# Designing a nanobody against an Acinetobacter DUF6953 family protein

The target is a DUF6953 family protein from Acinetobacter.

Target sequence: MIQALIARLTSHLAYYKLLNHEELIGILCIEYESAYVTINDQGNQVIDKKLLKAFKKITETTVVWDRAQRAWRLREEHDLVGSRMQ

Starting nanobody (numbered sequentially along the chain): QVQLQESGGGLVQAGGSLRLSCAASGSISSFQLLTWYRQAPGKQREWVATMLSETRLKYASSVEGRFTLSRDNAKNTVYLQMNSLKPEDTAVYYCNLFFFFEKYWGQGTQVTVSS

All structures and binding effects described here come from prediction rather than measurement.

## CDR3 and the CDR1 contact patch

Step 1 combines Ser53Glu, Phe98Leu and Phe101Tyr. In the starting nanobody, Ser53 grazes target Glu33, while Phe98 lies against target Ile25 and Gly26, and Phe101 against Glu23, Gly26 and Ile30. Predicted binding is reduced, with no reliable placement of the nanobody. Altering both rings may disturb their fit over the target helix.

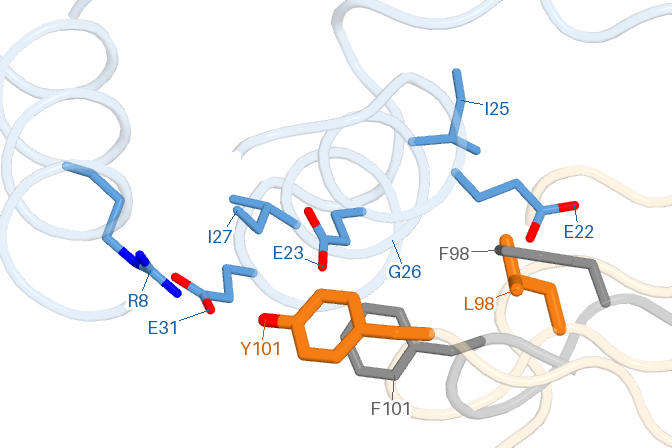
Phe101Tyr and Phe98Leu near target Glu23, Ile25 and Gly26, with old side chains gray, new ones orange and target residues blue. Throughout, dashed lines are the polar contacts of just the one model drawn; the text counts only contacts that most of the models share.

Step 2 tries Lys103His in CDR3, where the lysine only brushes target Glu22 and Gln45. The mutation is predicted to be advantageous and enters the incumbent, the best design so far. His103 hydrogen-bonds to target Glu22, perhaps because a ring holds its donor more steadily than a flexible lysine does.

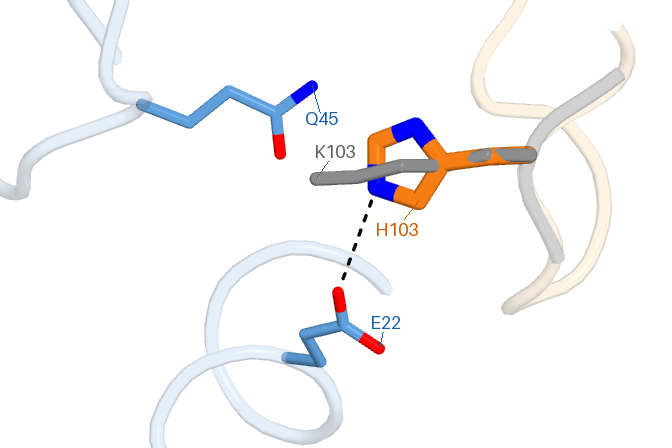
Lys103His beside target Glu22 and Gln45.

Step 3, Leu33Val, shortens a CDR1 side chain that meets target Cys29, Val37 and Gln45. The modelled interaction gets weaker, so leucine stays. Valine keeps only Cys29, and neighbouring CDR2 loses contacts too, suggesting that valine is too short to fill this space.

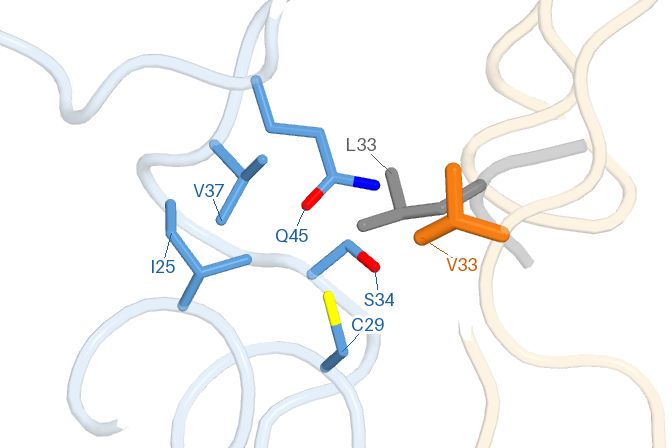
Leu33Val among target Cys29, Val37 and Gln45.

## CDR2 and the neighbouring loops

Step 4 brings Leu52Thr, Lys58Thr and Phe100Tyr. Leu52 covers target Val37 and Thr38 and makes a backbone hydrogen bond to Ser34. Lys58 bonds to the backbone of target Ile39, and Phe100 rests on target Ile30. The set is predicted to be very damaging, and no dependable pose emerges. The threonines may offer too little reach along the target strand.

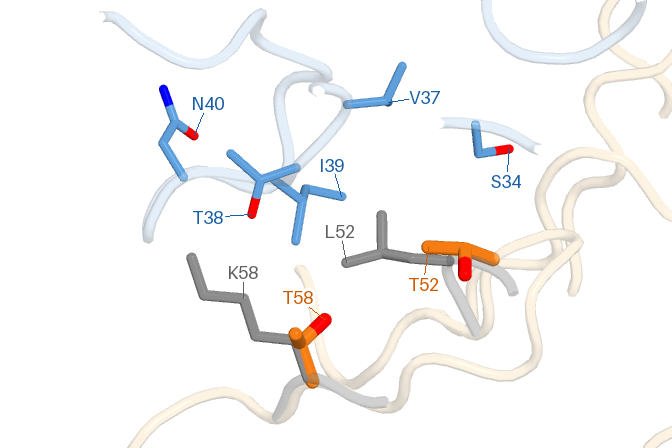
Leu52Thr and Lys58Thr, overlaid on the earlier pose, near target Val37, Thr38 and Ile39.

Step 5 makes Gln32Leu, Leu33Ser and Arg56Gln. Gln32 leans on target Glu33, Leu33 occupies the target's Cys29 patch, and Arg56 hydrogen-bonds to the backbone of target Ser34 and Val37. Predicted binding falls sharply and the placement becomes uncertain. Serine gives up nonpolar surface, and glutamine lacks arginine's long, multi-donor side chain; either could matter.

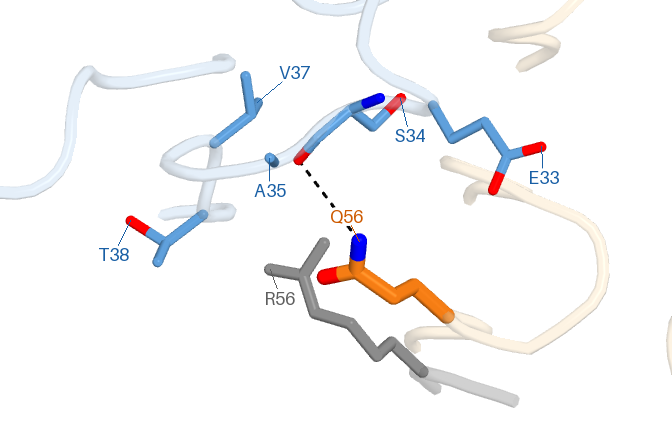
Arg56Gln near target Ser34 and Val37.

## CDR3 and the floor of the interface

Step 6, Phe98Gly, removes a ring that in the incumbent touches target Glu22, Ile25, Gly26 and Gln45. This alone is predicted to destabilize the complex severely, leaving no credible pose. Target Gly26 has no side chain, so a ring can lie close to the helix there, and deleting it probably leaves a cavity.

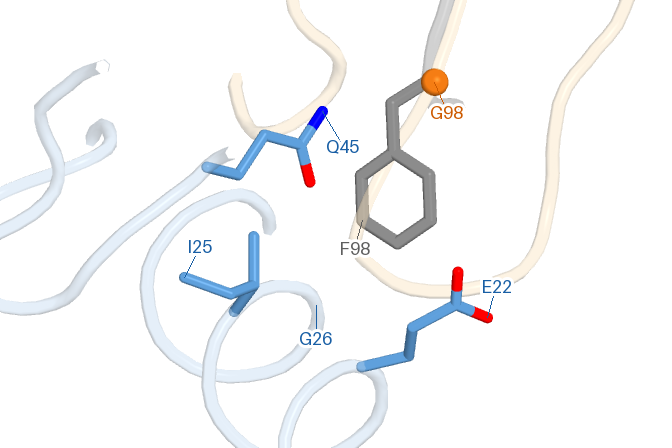
Phe98Gly, overlaid on the earlier pose, facing target Glu22, Ile25, Gly26 and Gln45.

Step 7 applies Phe98Leu, Phe101Asn and His103Ser to the two rings flanking target Gly26 and the histidine bonded to target Glu22. The modelled interaction gets far weaker, without a settled binding mode. All the replacements are smaller, so CDR3 likely loses much of its grip.

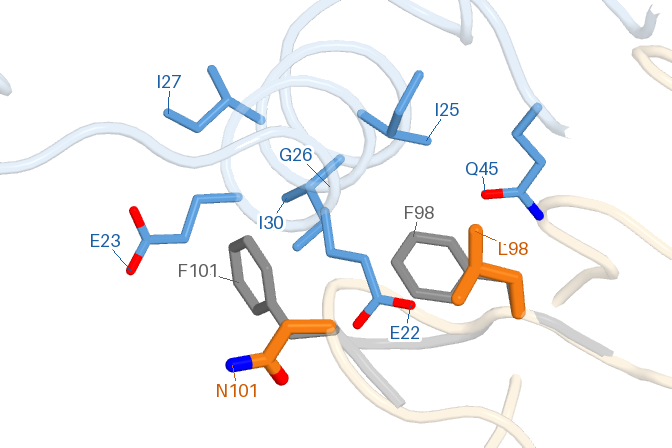
Phe101Asn and Phe98Leu, overlaid on the earlier pose, along target Glu23, Ile25, Gly26 and Ile30.

Step 8 is Thr35Tyr, at a nanobody position with no lasting target contact. It is predicted to be highly damaging, and the nanobody cannot be placed reliably. Lost contacts cannot explain this; more likely the large ring has no room between the partners.

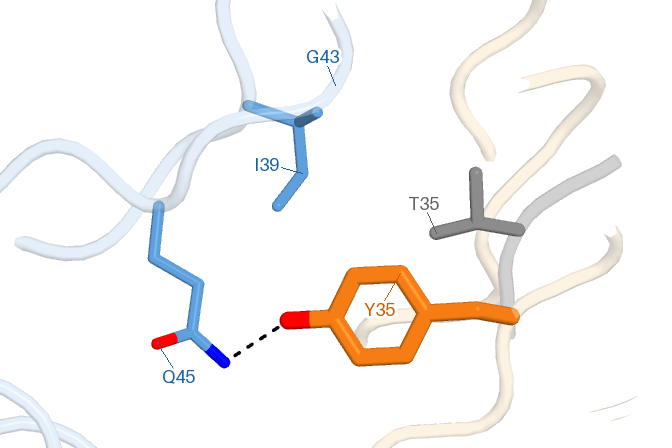
Thr35Tyr near target Ile39, Gly43 and Gln45.

## Across the helix and the strand

Step 9 joins Gln32Asn, Leu52Met and Phe98Tyr, whose original residues meet target Glu33, the Val37 strand and the Gly26 helix, respectively. Despite the conservative chemistry, predicted binding is greatly reduced and the pose is unresolved. A buried hydroxyl at nanobody position 98 is one possible cost.

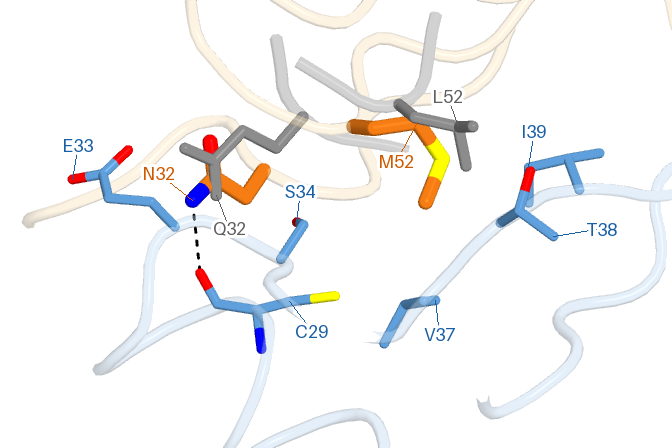
Leu52Met and Gln32Asn near target Glu33, Ser34 and Val37.

Step 10 tests Leu33Phe, Leu52Phe and Phe100Gly. Both leucines touch target Val37, and Phe100 covers target Ile30. The combination is predicted to destabilize the complex strongly, with no trustworthy pose. It may crowd the strand while uncovering the helix.

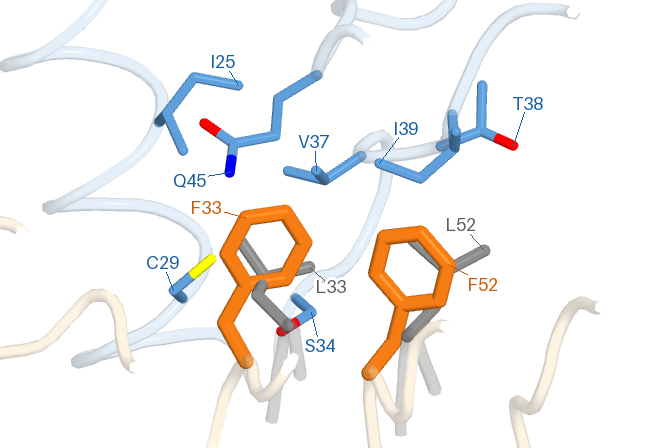
Leu33Phe and Leu52Phe around target Cys29, Val37 and Ile39.

Step 11, Lys58Val, replaces the lysine bonded to the backbone of target Ile39. The modelled interaction weakens. Valine merely skims Ile39, and framework Tyr37 also loses its hydrogen bond to target Gly43. The strand's edge seems to want a long donor, which valine cannot supply.

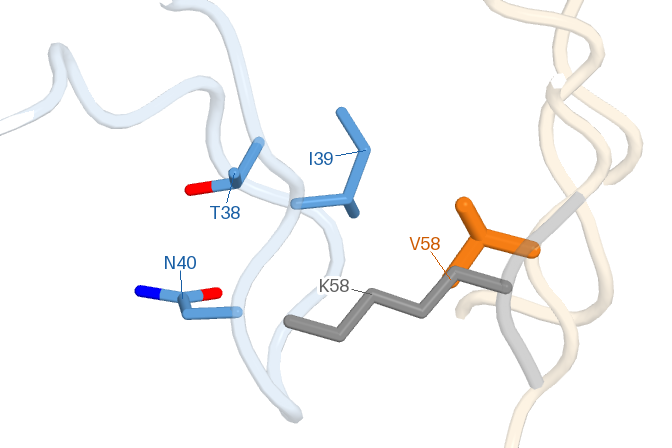
Lys58Val beside target Thr38, Ile39 and Asn40.

Step 12 introduces Gln32His, Thr35Met and Ser53Tyr. Gln32 touches target Glu33, Ser53 approaches it, and Thr35 has no regular partner. Predicted binding drops steeply, and no clear pose remains. Added bulk may be responsible, particularly at nanobody position 35, as in step 8.

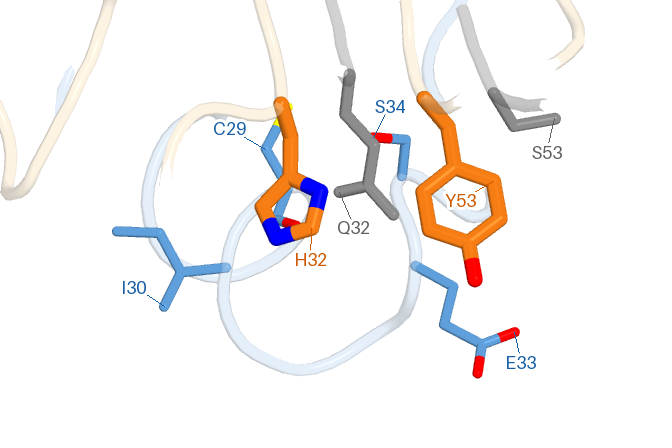
Gln32His and Ser53Tyr near target Glu33 and Ser34.

Step 13 groups Leu33Met, Phe100Val and Phe101Asn, changing the leucine at target Cys29 and both rings on target Ile30. This is predicted to be damaging, so the step 2 design remains the incumbent. Met33 preserves leucine's contacts, but Val100 hardly reaches target Ile30, Asn101 keeps only target Glu23, and the His103 and Tyr37 hydrogen bonds disappear. Reduced coverage of the helix is the likeliest cause.

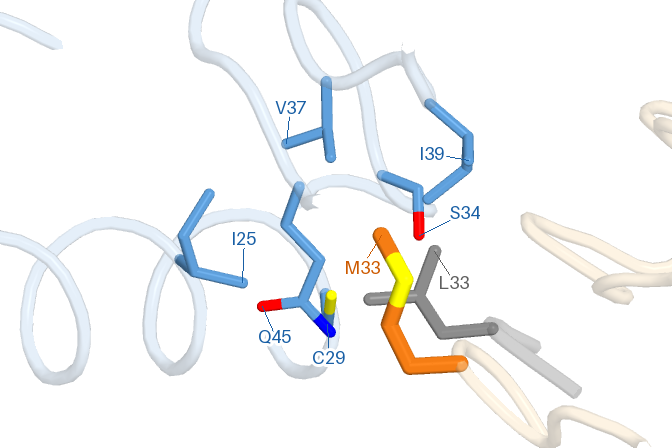
Leu33Met among target Cys29, Val37 and Gln45.

Step 14 combines Phe31Arg, Thr50Ile and Leu52Ile. Phe31 has no consistent target contact, Thr50 touches target Ile39, and Leu52 sits at target Ser34, Val37 and Thr38. Predicted binding is greatly improved, and all three pass into the incumbent. Arg31 reaches target Ile30, Ile50 meets target Ile39, and Ile52 keeps target Val37. Nanobody Thr35 gains a hydrogen bond to target Gln45, although some other contacts lapse. A better nonpolar match to the strand and extra coverage of the helix are both plausible, but the credit cannot be divided.

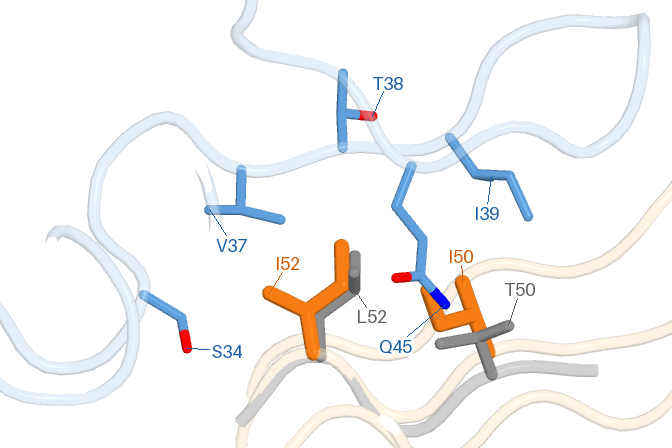
Leu52Ile and Thr50Ile against target Val37, Thr38 and Ile39.

## CDR1 and the surrounding contacts

Step 15 tries Gln32Asn alone, now that the glutamine has no persistent target partner. The mutation is predicted to be tolerated, with binding essentially unchanged, and is not kept. Asn32 likewise stays clear of the target, which probably explains the result. A new salt bridge from nanobody Arg31 to target Glu33 brings no evident gain.

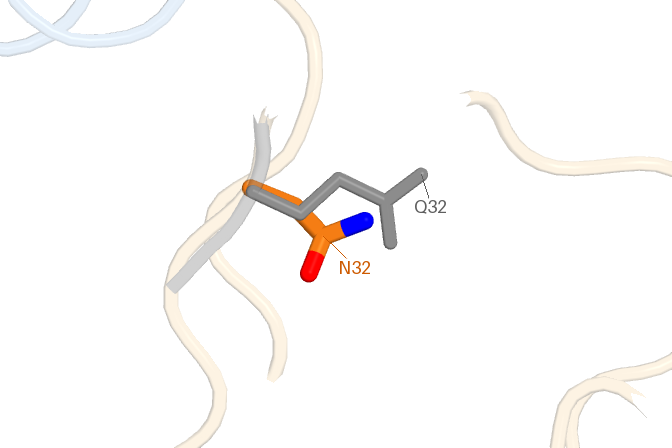
Gln32Asn, with no target residue close enough to draw.

Step 16 makes Leu33Phe, Arg56Tyr and Phe101Tyr. These positions supply the contact with target Cys29, the backbone bonds to target Ser34 and Val37, and a ring over target Gly26. The modelled interaction becomes much weaker and the pose unreliable. Crowding or the loss of arginine's donors could account for it.

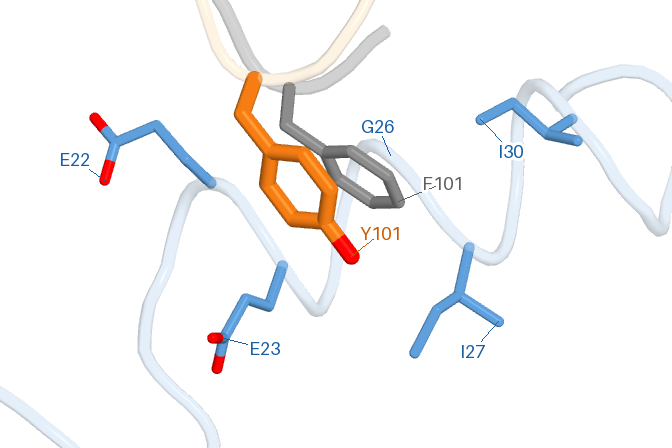
Phe101Tyr, overlaid on the earlier pose, near target Glu23, Gly26 and Ile30.

Step 17 applies Thr35Ser, Lys58Thr and His103Lys. Thr35 hydrogen-bonds to target Gln45 and Lys58 now to target Thr38, while His103 only skirts target Glu22 and Gln45. The trio is predicted to be severely damaging and gives no convincing pose. Shortening Lys58 and reversing His103 are both suspects, given steps 11 and 2.

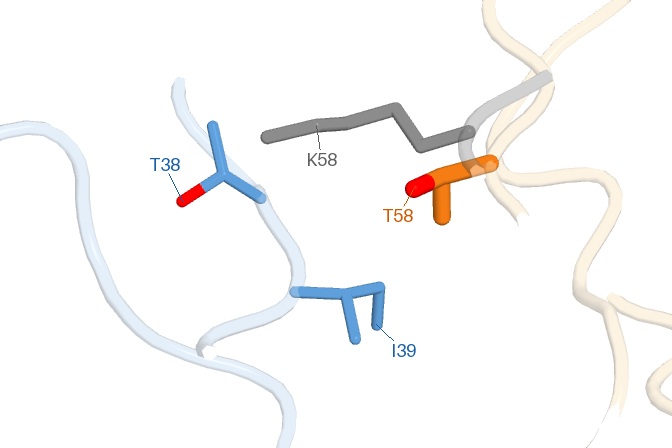
Lys58Thr beside target Thr38 and Ile39.

Step 18 brings Lys58Leu, Asn96Phe and Phe101Met. Lys58 bonds to target Thr38, Asn96 lightly touches target Gln45, and Phe101 lies on the target helix. Predicted binding is sharply reduced, with the placement again in doubt. Extra hydrophobicity apparently cannot make up for a lost donor and an altered shape.

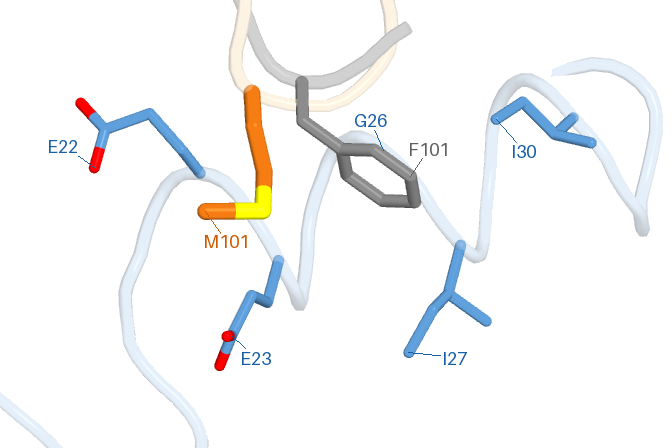
Phe101Met, overlaid on the earlier pose, near target Glu23, Gly26 and Ile30.

Step 19 combines Ser29Gly, Gln32Asn and Leu33Ile. Neither Ser29 nor Gln32 holds a target contact, while Leu33 meets target Cys29, Val37 and Gln45. The set is predicted to stabilize the complex and becomes the incumbent. Ile33 retains target Cys29 and Gln45, Asn32 grazes Cys29, Gly29 stays clear, and the Thr35 hydrogen bond is lost. These contacts do not explain the gain, though CDR1 may adopt a more comfortable shape.

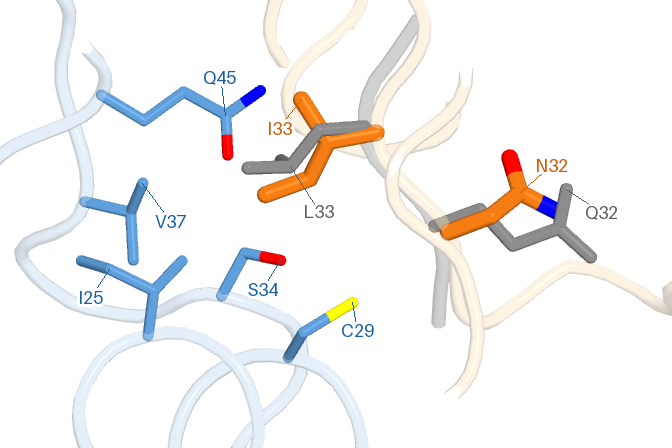
Leu33Ile and Gln32Asn near target Cys29, Val37 and Gln45.

## What this target wants from a binder

The best design carries Ser29Gly, Phe31Arg, Gln32Asn, Leu33Ile, Thr50Ile, Leu52Ile and Lys103His. It has a confidently modelled interface and far better predicted binding than the start.

Final sequence: QVQLQESGGGLVQAGGSLRLSCAASGSIGSRNILTWYRQAPGKQREWVAIMISETRLKYASSVEGRFTLSRDNAKNTVYLQMNSLKPEDTAVYYCNLFFFFEHYWGQGTQVTVSS

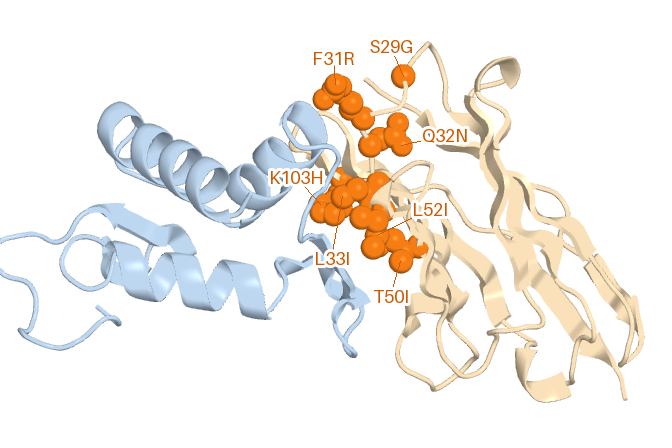
The final complex, with the target pale blue, the nanobody pale orange and mutated side chains as orange spheres.

On the target helix, from Glu22 to Ile30, the predictions favor broad nonpolar cover from nanobody Phe98, Phe100 and Phe101, with the firmest evidence for Phe98. Arg31 adds contact with target Ile30 and a hydrogen bond to its backbone. Histidine is preferred to lysine at nanobody position 103, although its bond to target Glu22 does not persist.

Against target Cys29, Val37 and Ile39, the predictions favor medium-sized aliphatic side chains, here Ile33, Ile52 and Ile50, respectively. Each arrived with other mutations, so its individual worth is uncertain. Along the strand's edge, long donors appear useful: Arg56 for the backbone of target Ser34 and Val37, and Lys58 for target Thr38. Framework Tyr37 and Trp47, never varied, complete the interface around target Ile39 and Gly43.

The predictions argue against removing the Phe98 ring, shrinking nanobody position 33 to valine, replacing Lys58 with a short nonpolar residue, or putting bulk at position 35, where a residue with little target contact may still have no room to grow.